Scientist: An arginine stands out on a helix of this site, near a hydrophobic patch and a glycine-containing loop. The target is a DUF1064 domain-containing protein from Methanomicrobiales, and the design is a 63-residue minibinder.

Target sequence: MSTAARRLGFSFAPPKKAKAGKQPHRRVVEDGYTFGSETERAFYRVLKLWRAAGRITAIEPHPVFTFQAKFTNARGIRRAARKYTADFRVTLADGSERVFEVKGAKKTKGVVGPFWTLDYKIRRDAVELQYGIAIWTVYPDGGQWIDADTKKPVVWT

Starting binder: MPPTLMDAIRRLAAAVSARSGEPTPPGILAFLDRFDREPPTDTERFLREMDDVIADLLDRFAR

Co-folded model of the target and the binder:
């Protein structure tokens, strides 16, 4: 194994034997939290950087919001509550909170943007309206984390 | 000007160096210099490189 491979924190592992239907193993664990992607975990490290700098005082991965309470419809059929889990809730130095959702980046006709779905936007909007909060959708571009609503780097002040 | 992520990384590196009395590791300096001259177009590679630098600095900062 090369010295570079050791310094970057990976090792050669023998290839796994193929199994039909096996999904990729992309779970990433850090500080006891399981992240659904390397992009999400990379943003977690950015949050820790800002905590070390004193601009963030608390980081809560995977906060849960209920955007539609359970109910019984006009036919008497029960419908379960609908929940949304964001990637992070942070507390800023001034005591305010900020909620983040991390999206991968995609390039379309040379323009970088978030890889997101209408389903996500519907759920985000419902949570924002019901809780009176903003969910900051962020994606990586060119060494920065971009606010999907402004298309500018995230403002940390 | 609002602080950038790279500004925060540079400030953390300086704080670590000041506390330890040791210079910032050459590999970290090389990454920062390269980013300024040729920002990456490969988002996945860039995230991995920056991710490693941040992790190293956070570990050193905690010492």
């Amino acid at each position: 194994m090369s010295t570079a491979a050791r310094r970057l924190g990976f090792s050669f592992a023998p290839p796994k034997k193929a199994k039909a239907g096996k999904q990729p193993h992309r779970r990433v664990v850090e500080d006891g939290y399981t992240f659904g992607s390397e992009t999400e975990r990379a943003f977690y490290r950015v949050l820790k950087l800002w905590r070390a700098a004193g601009r963030i005082t608390a980081i809560e991965p995977h906060p849960v919001f209920t955007f539609q309470a359970k109910f019984t419809n006009a036919r008497g059929i029960r419908r379960a509550a609908r929940k949304y889990t964001a990637d992070f809730r942070v507390t800023l130095a001034d005591g305010s909170e900020r909620v983040f959702e991390v999206k991968g980046a995609k390039k379309t006709k040379g323009v970088v943007g978030p890889f997101w779905t209408l389903d996500y936007k519907i759920r985000r909007d419902a949570v924002e309206l019901q809780y009176g909060i903003a969910i900051w959708t962020v994606y990586p571009d060119g060494g920065q984390w971009i606010d999907a609503d402004t298309k500018k780097p995230v403002v940390w002040t | 000007m609002p602080p950038t992520l790279m500004d925060a990384i540079r400030r953390l590196a300086a704080a670590v160096s000041a506390r330890s009395g040791e210079p910032t590791p050459p590999g970290i300096l090389a990454f920062l210099d390269r980013f300024d001259r040729e920002p990456p177009t490969d988002t996945e590679r860039f995230l991995r490189e920056m991710d490693d630098v941040i992790a190293d600095l956070l570990d050193r900062f905690a010492r």

How do they meet?

Colleague: The binder's third helix lies against that arginine, Arg45, and reaches the target's Pro140 and Gly143. Its first helix covers the target's Val46, Leu49 and Trp50. Every structure and binding outcome here is predicted, with none measured.

Scientist: What does Asp51→Glu do in the binder's third helix?

Colleague: It ranks far worse. Asp51 forms salt bridges with the target's Arg41 and Arg45 and sits against Ala42. Glutamate keeps the charge but is longer, so crowding is plausible, though the candidate has no reliable placement to check.

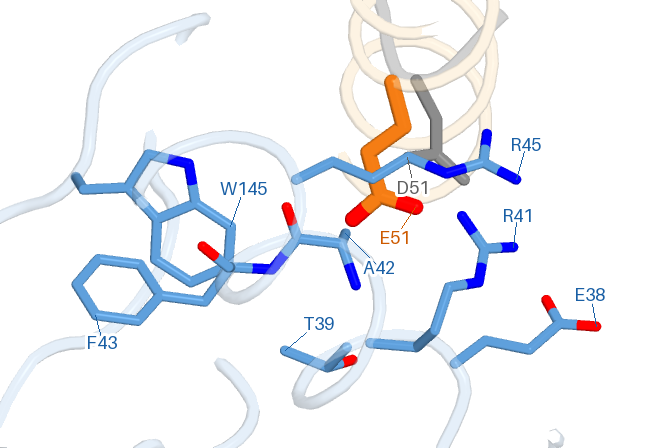
Asp51→Glu is overlaid on the earlier pose, with the old side chain gray, the new one orange, and target residues including Arg41, Ala42 and Arg45 blue. Each close-up shows one of several predicted models, with close polar atoms joined by dashes; some don't hold up in repeat predictions, and the text doesn't count them.

Scientist: And Leu5→Lys, in the first helix?

Colleague: That is predicted to be very damaging. Leu5 rests on the target's Val46, and with lysine the binder finds no convincing position. Burying a charge against a hydrophobic surface is the likely cost.

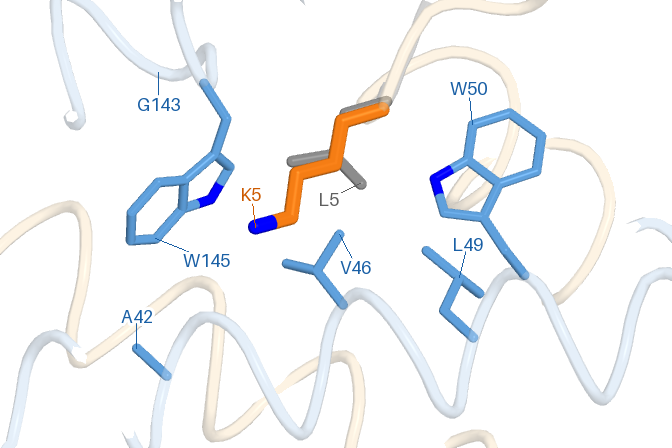
Leu5→Lys is overlaid on the earlier pose near target Val46, Leu49 and Trp50.

Scientist: How about Ile54→Trp/Phe61→Leu?

Colleague: The pair comes out far behind in the prediction. In the third helix, Ile54 touches the target's Arg45 and Leu49, and Phe61 its Ala52. Tryptophan may be too bulky, but the new arrangement is uncertain and neither edit is isolated.

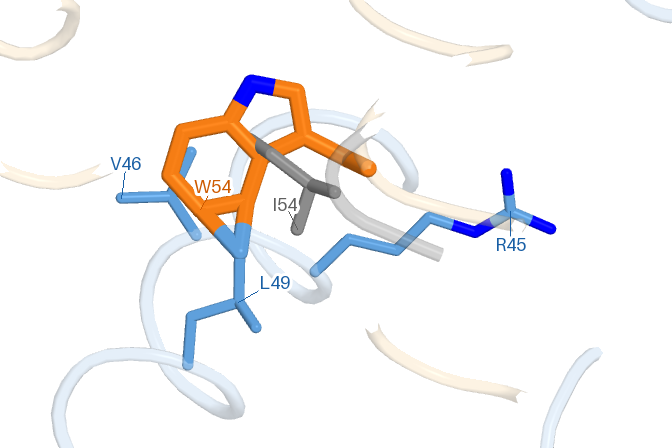
Ile54→Trp is shown with target Arg45, Val46 and Leu49.

Scientist: What happens with Asp51→Ser?

Colleague: It ranks far better and becomes the best design so far. Serine gives up aspartate's salt bridges but keeps the contact with target Ala42 and the backbone hydrogen bond to Arg45, adding a further hydrogen bond to that arginine. The binder's Asp52 now makes a salt bridge with Arg45, and its Leu47 reaches Ala42. A small polar residue seems to let the helix settle while its neighbour supplies the charge.

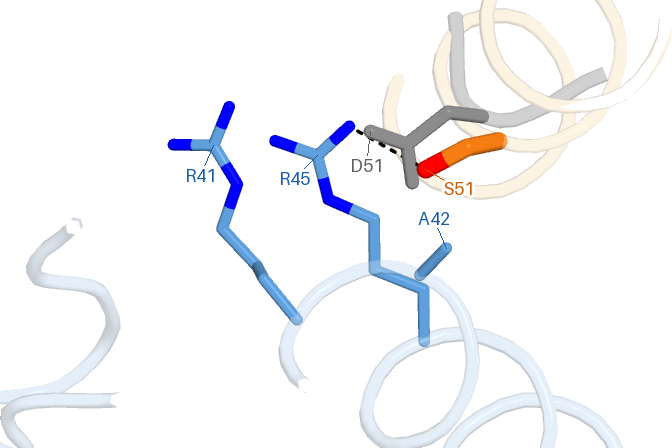
Asp51→Ser is shown with target Arg41, Ala42 and Arg45.

Scientist: Further along that helix, what about Leu58→Phe?

Colleague: It is predicted to bind more weakly. The ring keeps leucine's contacts with target Lys48 and Leu49 and adds Ala52, but the binder shifts. Its Met1 and Pro2 gain contacts, while Pro3 leaves the target's Trp50 and Arg55, and Met50 leaves Gly143. Accommodating the ring may disturb the fit elsewhere.

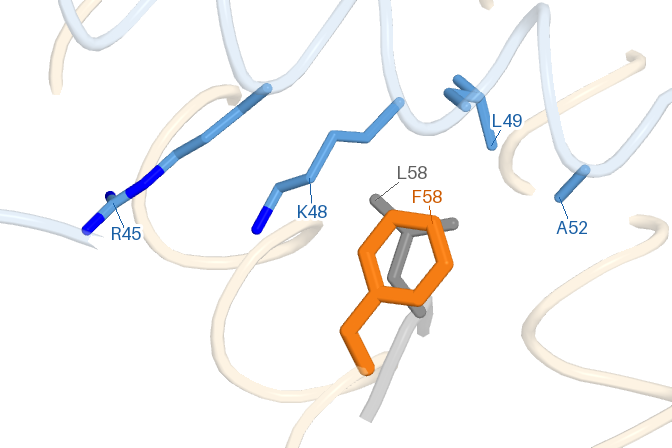
Leu58→Phe is shown with target Lys48, Leu49 and Ala52.

Scientist: And Pro3→Leu/Leu12→Phe?

Colleague: The ranking hardly moves, so neither is kept. In the binder's opening loop, Leu3 retains target Trp50 but loses Arg55. In the first helix, Phe12 retains target Leu49 and adds Ala52. Gains and losses may simply balance.

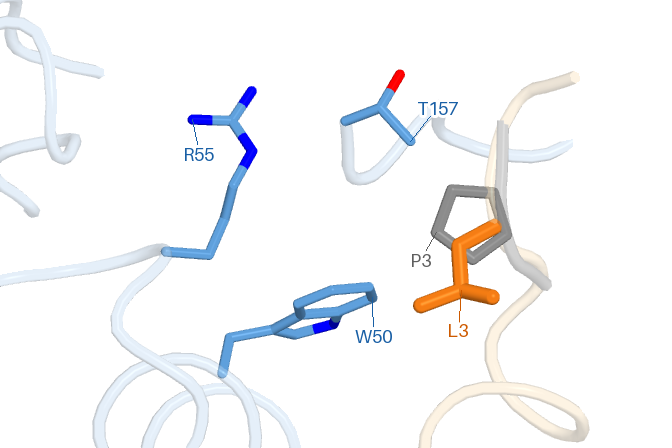
Pro3→Leu is shown with target Trp50, Arg55 and Thr157.

Scientist: How does Ala8→Asn/Thr43→Val fare?

Colleague: This candidate ranks far worse. Asn8, in the first helix, meets the target's Leu49 and Trp50 as alanine does. Val43, in the third, rests on target Pro140, which threonine only grazes. These contacts don't explain so large a drop, and either edit could be responsible.

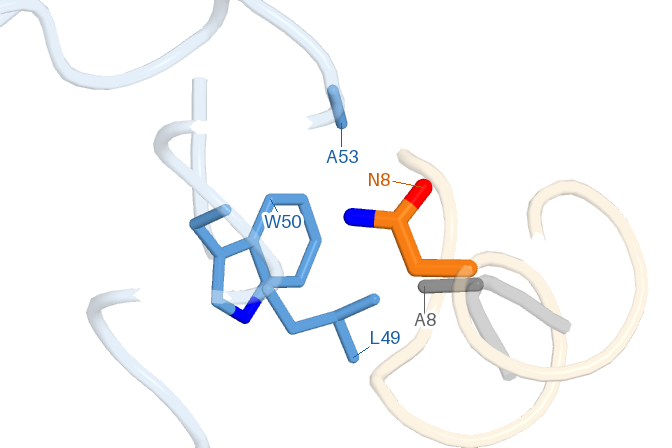
Ala8→Asn is shown with target Leu49, Trp50 and Ala53.

Scientist: What about Ala8→Glu alone?

Colleague: It is predicted to be tolerated, with no gain, so alanine stays. Glutamate keeps the target's Leu49 and Trp50 and reaches Ala53. There appears to be room here for a longer side chain, perhaps with its charge facing solvent.

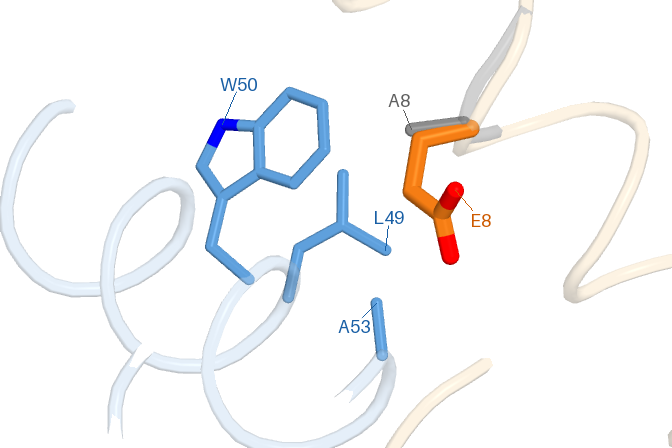
Ala8→Glu is shown with target Leu49, Trp50 and Ala53.

Scientist: And Phe46→Tyr, in the third helix?

Colleague: It comes out about level and isn't carried forward. Phenylalanine lies against the target's Gly143, whereas tyrosine only brushes it. The binder's Phe35 picks up that contact, which may compensate.

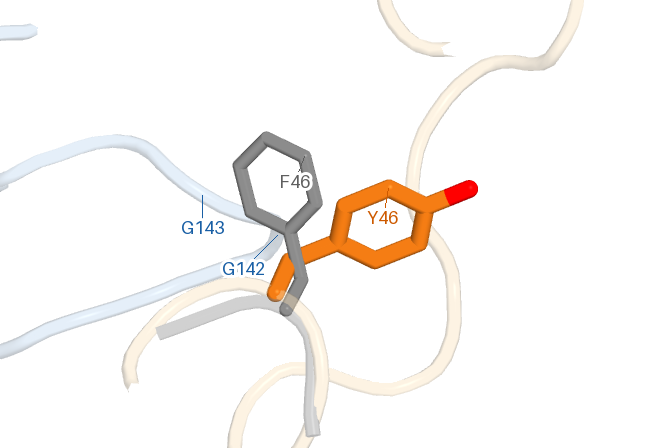
Phe46→Tyr is shown with target Gly142 and Gly143.

Scientist: What does Leu47→Thr/Met50→Gln do in the same helix?

Colleague: It is predicted to boost binding, and both edits join Ser51 in the best design so far. Thr47 keeps the target's Pro140 but gives up Ala42 and Trp145. Where methionine simply touches target Gly143, Gln50 hydrogen-bonds to its backbone. Glycine has no side chain to shield its backbone, so a polar partner makes sense, although the gain belongs to the pair.

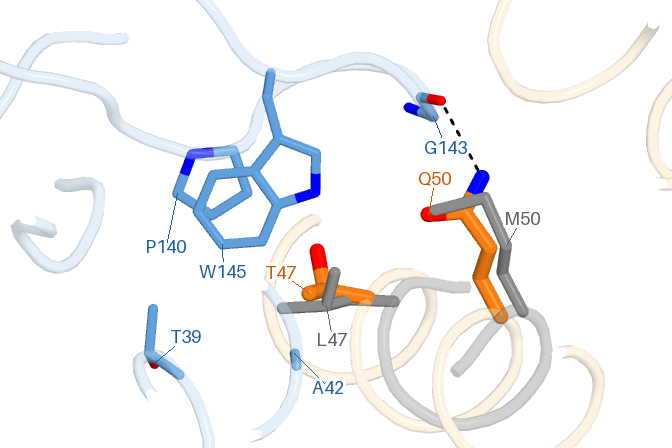
Leu47→Thr/Met50→Gln is shown with target Ala42, Pro140, Gly143 and Trp145.

Scientist: From there, how about Phe35→Asn/Gln50→Leu?

Colleague: That ranks worse. Position 35, in the second helix, only skims the target's glycine loop with either residue. Leu50 touches Gly143 but its side chain cannot hydrogen-bond, and Ser51 loses its backbone bond to target Arg45. Those losses could account for the decline, though Asn35 may contribute.

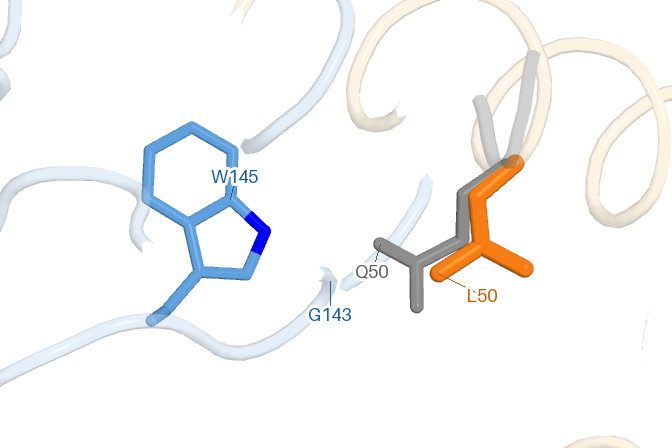
Gln50→Leu is shown with target Gly143 and Trp145.

Scientist: And Phe46→Trp/Gln50→Phe?

Colleague: The candidate is predicted to bind far more weakly. Trp46 loses the contact with target Gly143 and only grazes Gly142, while Phe50 trades the hydrogen bond to Gly143 for a nonpolar contact. This again suggests the loop prefers a polar partner, but position 50 again doesn't change alone.

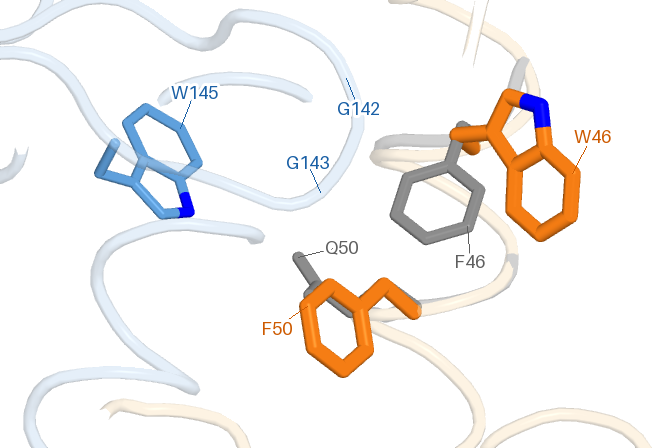
Phe46→Trp/Gln50→Phe is shown with target Gly142, Gly143 and Trp145.

Scientist: What about Ala55→Ile?

Colleague: It falls far behind in the prediction. Ala55, in the third helix, sits against the target's Arg45, and isoleucine yields no dependable complex. I infer that a branched side chain lacks room beside the arginine.

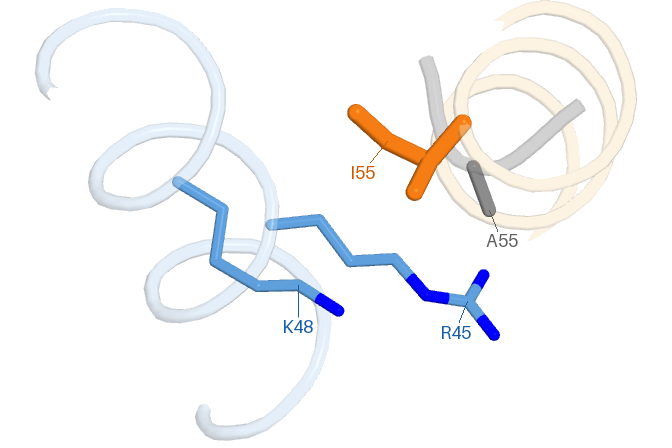
Ala55→Ile is overlaid on the earlier pose near target Arg45 and Lys48.

Scientist: How does Ser51→Asp fare in this background?

Colleague: It is predicted to diminish binding sharply. Aspartate regains its salt bridge with target Arg45, but Asp52 loses its own. The binder's Thr47 also leaves Pro140, and its Leu58 leaves Leu49. A salt bridge from position 51 apparently comes at the expense of the fit along the helix.

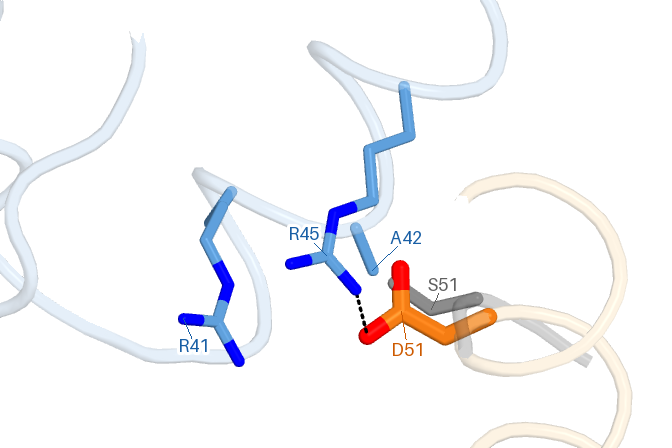
Ser51→Asp is shown with target Arg41, Ala42 and Arg45.

Scientist: And next door, Asp52→Glu?

Colleague: It ranks about the same, so aspartate stays. Glutamate makes only glancing contact with target Arg45, and the salt bridge is gone. That suggests this bridge is dispensable, and that serine's advantage has more to do with fit.

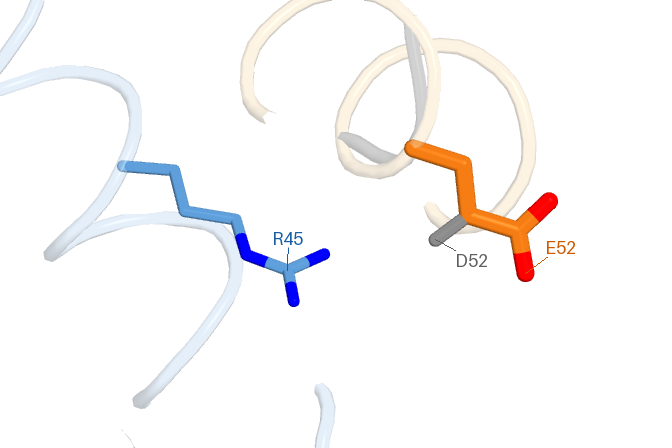
Asp52→Glu is shown beside target Arg45, with the earlier binder overlaid on the new pose.

Scientist: What does Ser51→Leu do?

Colleague: It ranks far worse. Leucine's side chain cannot replace serine's hydrogen bond to target Arg45, and no trustworthy placement emerges. With aspartate and glutamate also behind serine, the space beside target Ala42 probably suits something small.

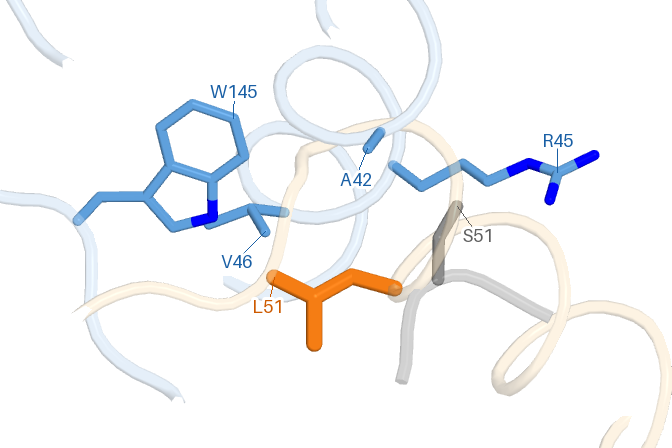
Ser51→Leu is overlaid on the earlier pose near target Ala42, Arg45, Val46 and Trp145.

Scientist: Which design is best overall?

Colleague: The one carrying Leu47→Thr/Met50→Gln/Asp51→Ser. It ranks far better than the start, and its interface is predicted with confidence.

Final binder: MPPTLMDAIRRLAAAVSARSGEPTPPGILAFLDRFDREPPTDTERFTREQSDVIADLLDRFAR

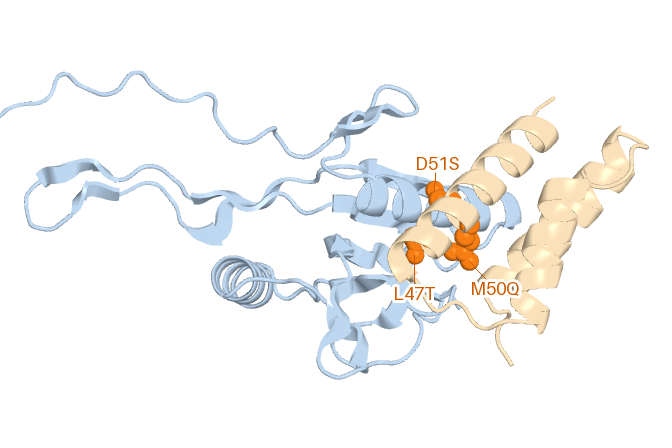
The final complex has the target in pale blue and the binder in pale orange, with Thr47, Gln50 and Ser51 as orange spheres.

Scientist: So what does this target want from a binder?

Colleague: The predictions favor a helix fitted closely around the target's Arg45, with a small hydrogen-bonding serine at binder position 51 and alanine at 55. Toward the target's Pro140 and Gly143, they favor Thr47 together with Gln50, whose amide bonds to the loop backbone. The binder's Leu5, Leu12, Ile54 and Leu58 provide hydrophobic cover for the target's Val46 and Leu49. Glutamate at 8 or 52 and tyrosine at 46 are tolerated without benefit.

They disfavor larger side chains at 51 and 55, even one offering a salt bridge at 51, as well as lysine at 5 and phenylalanine at 58. Hydrophobic residues at 50 and tryptophan at 46 or 54 also look unfavorable, though that evidence comes only from paired edits.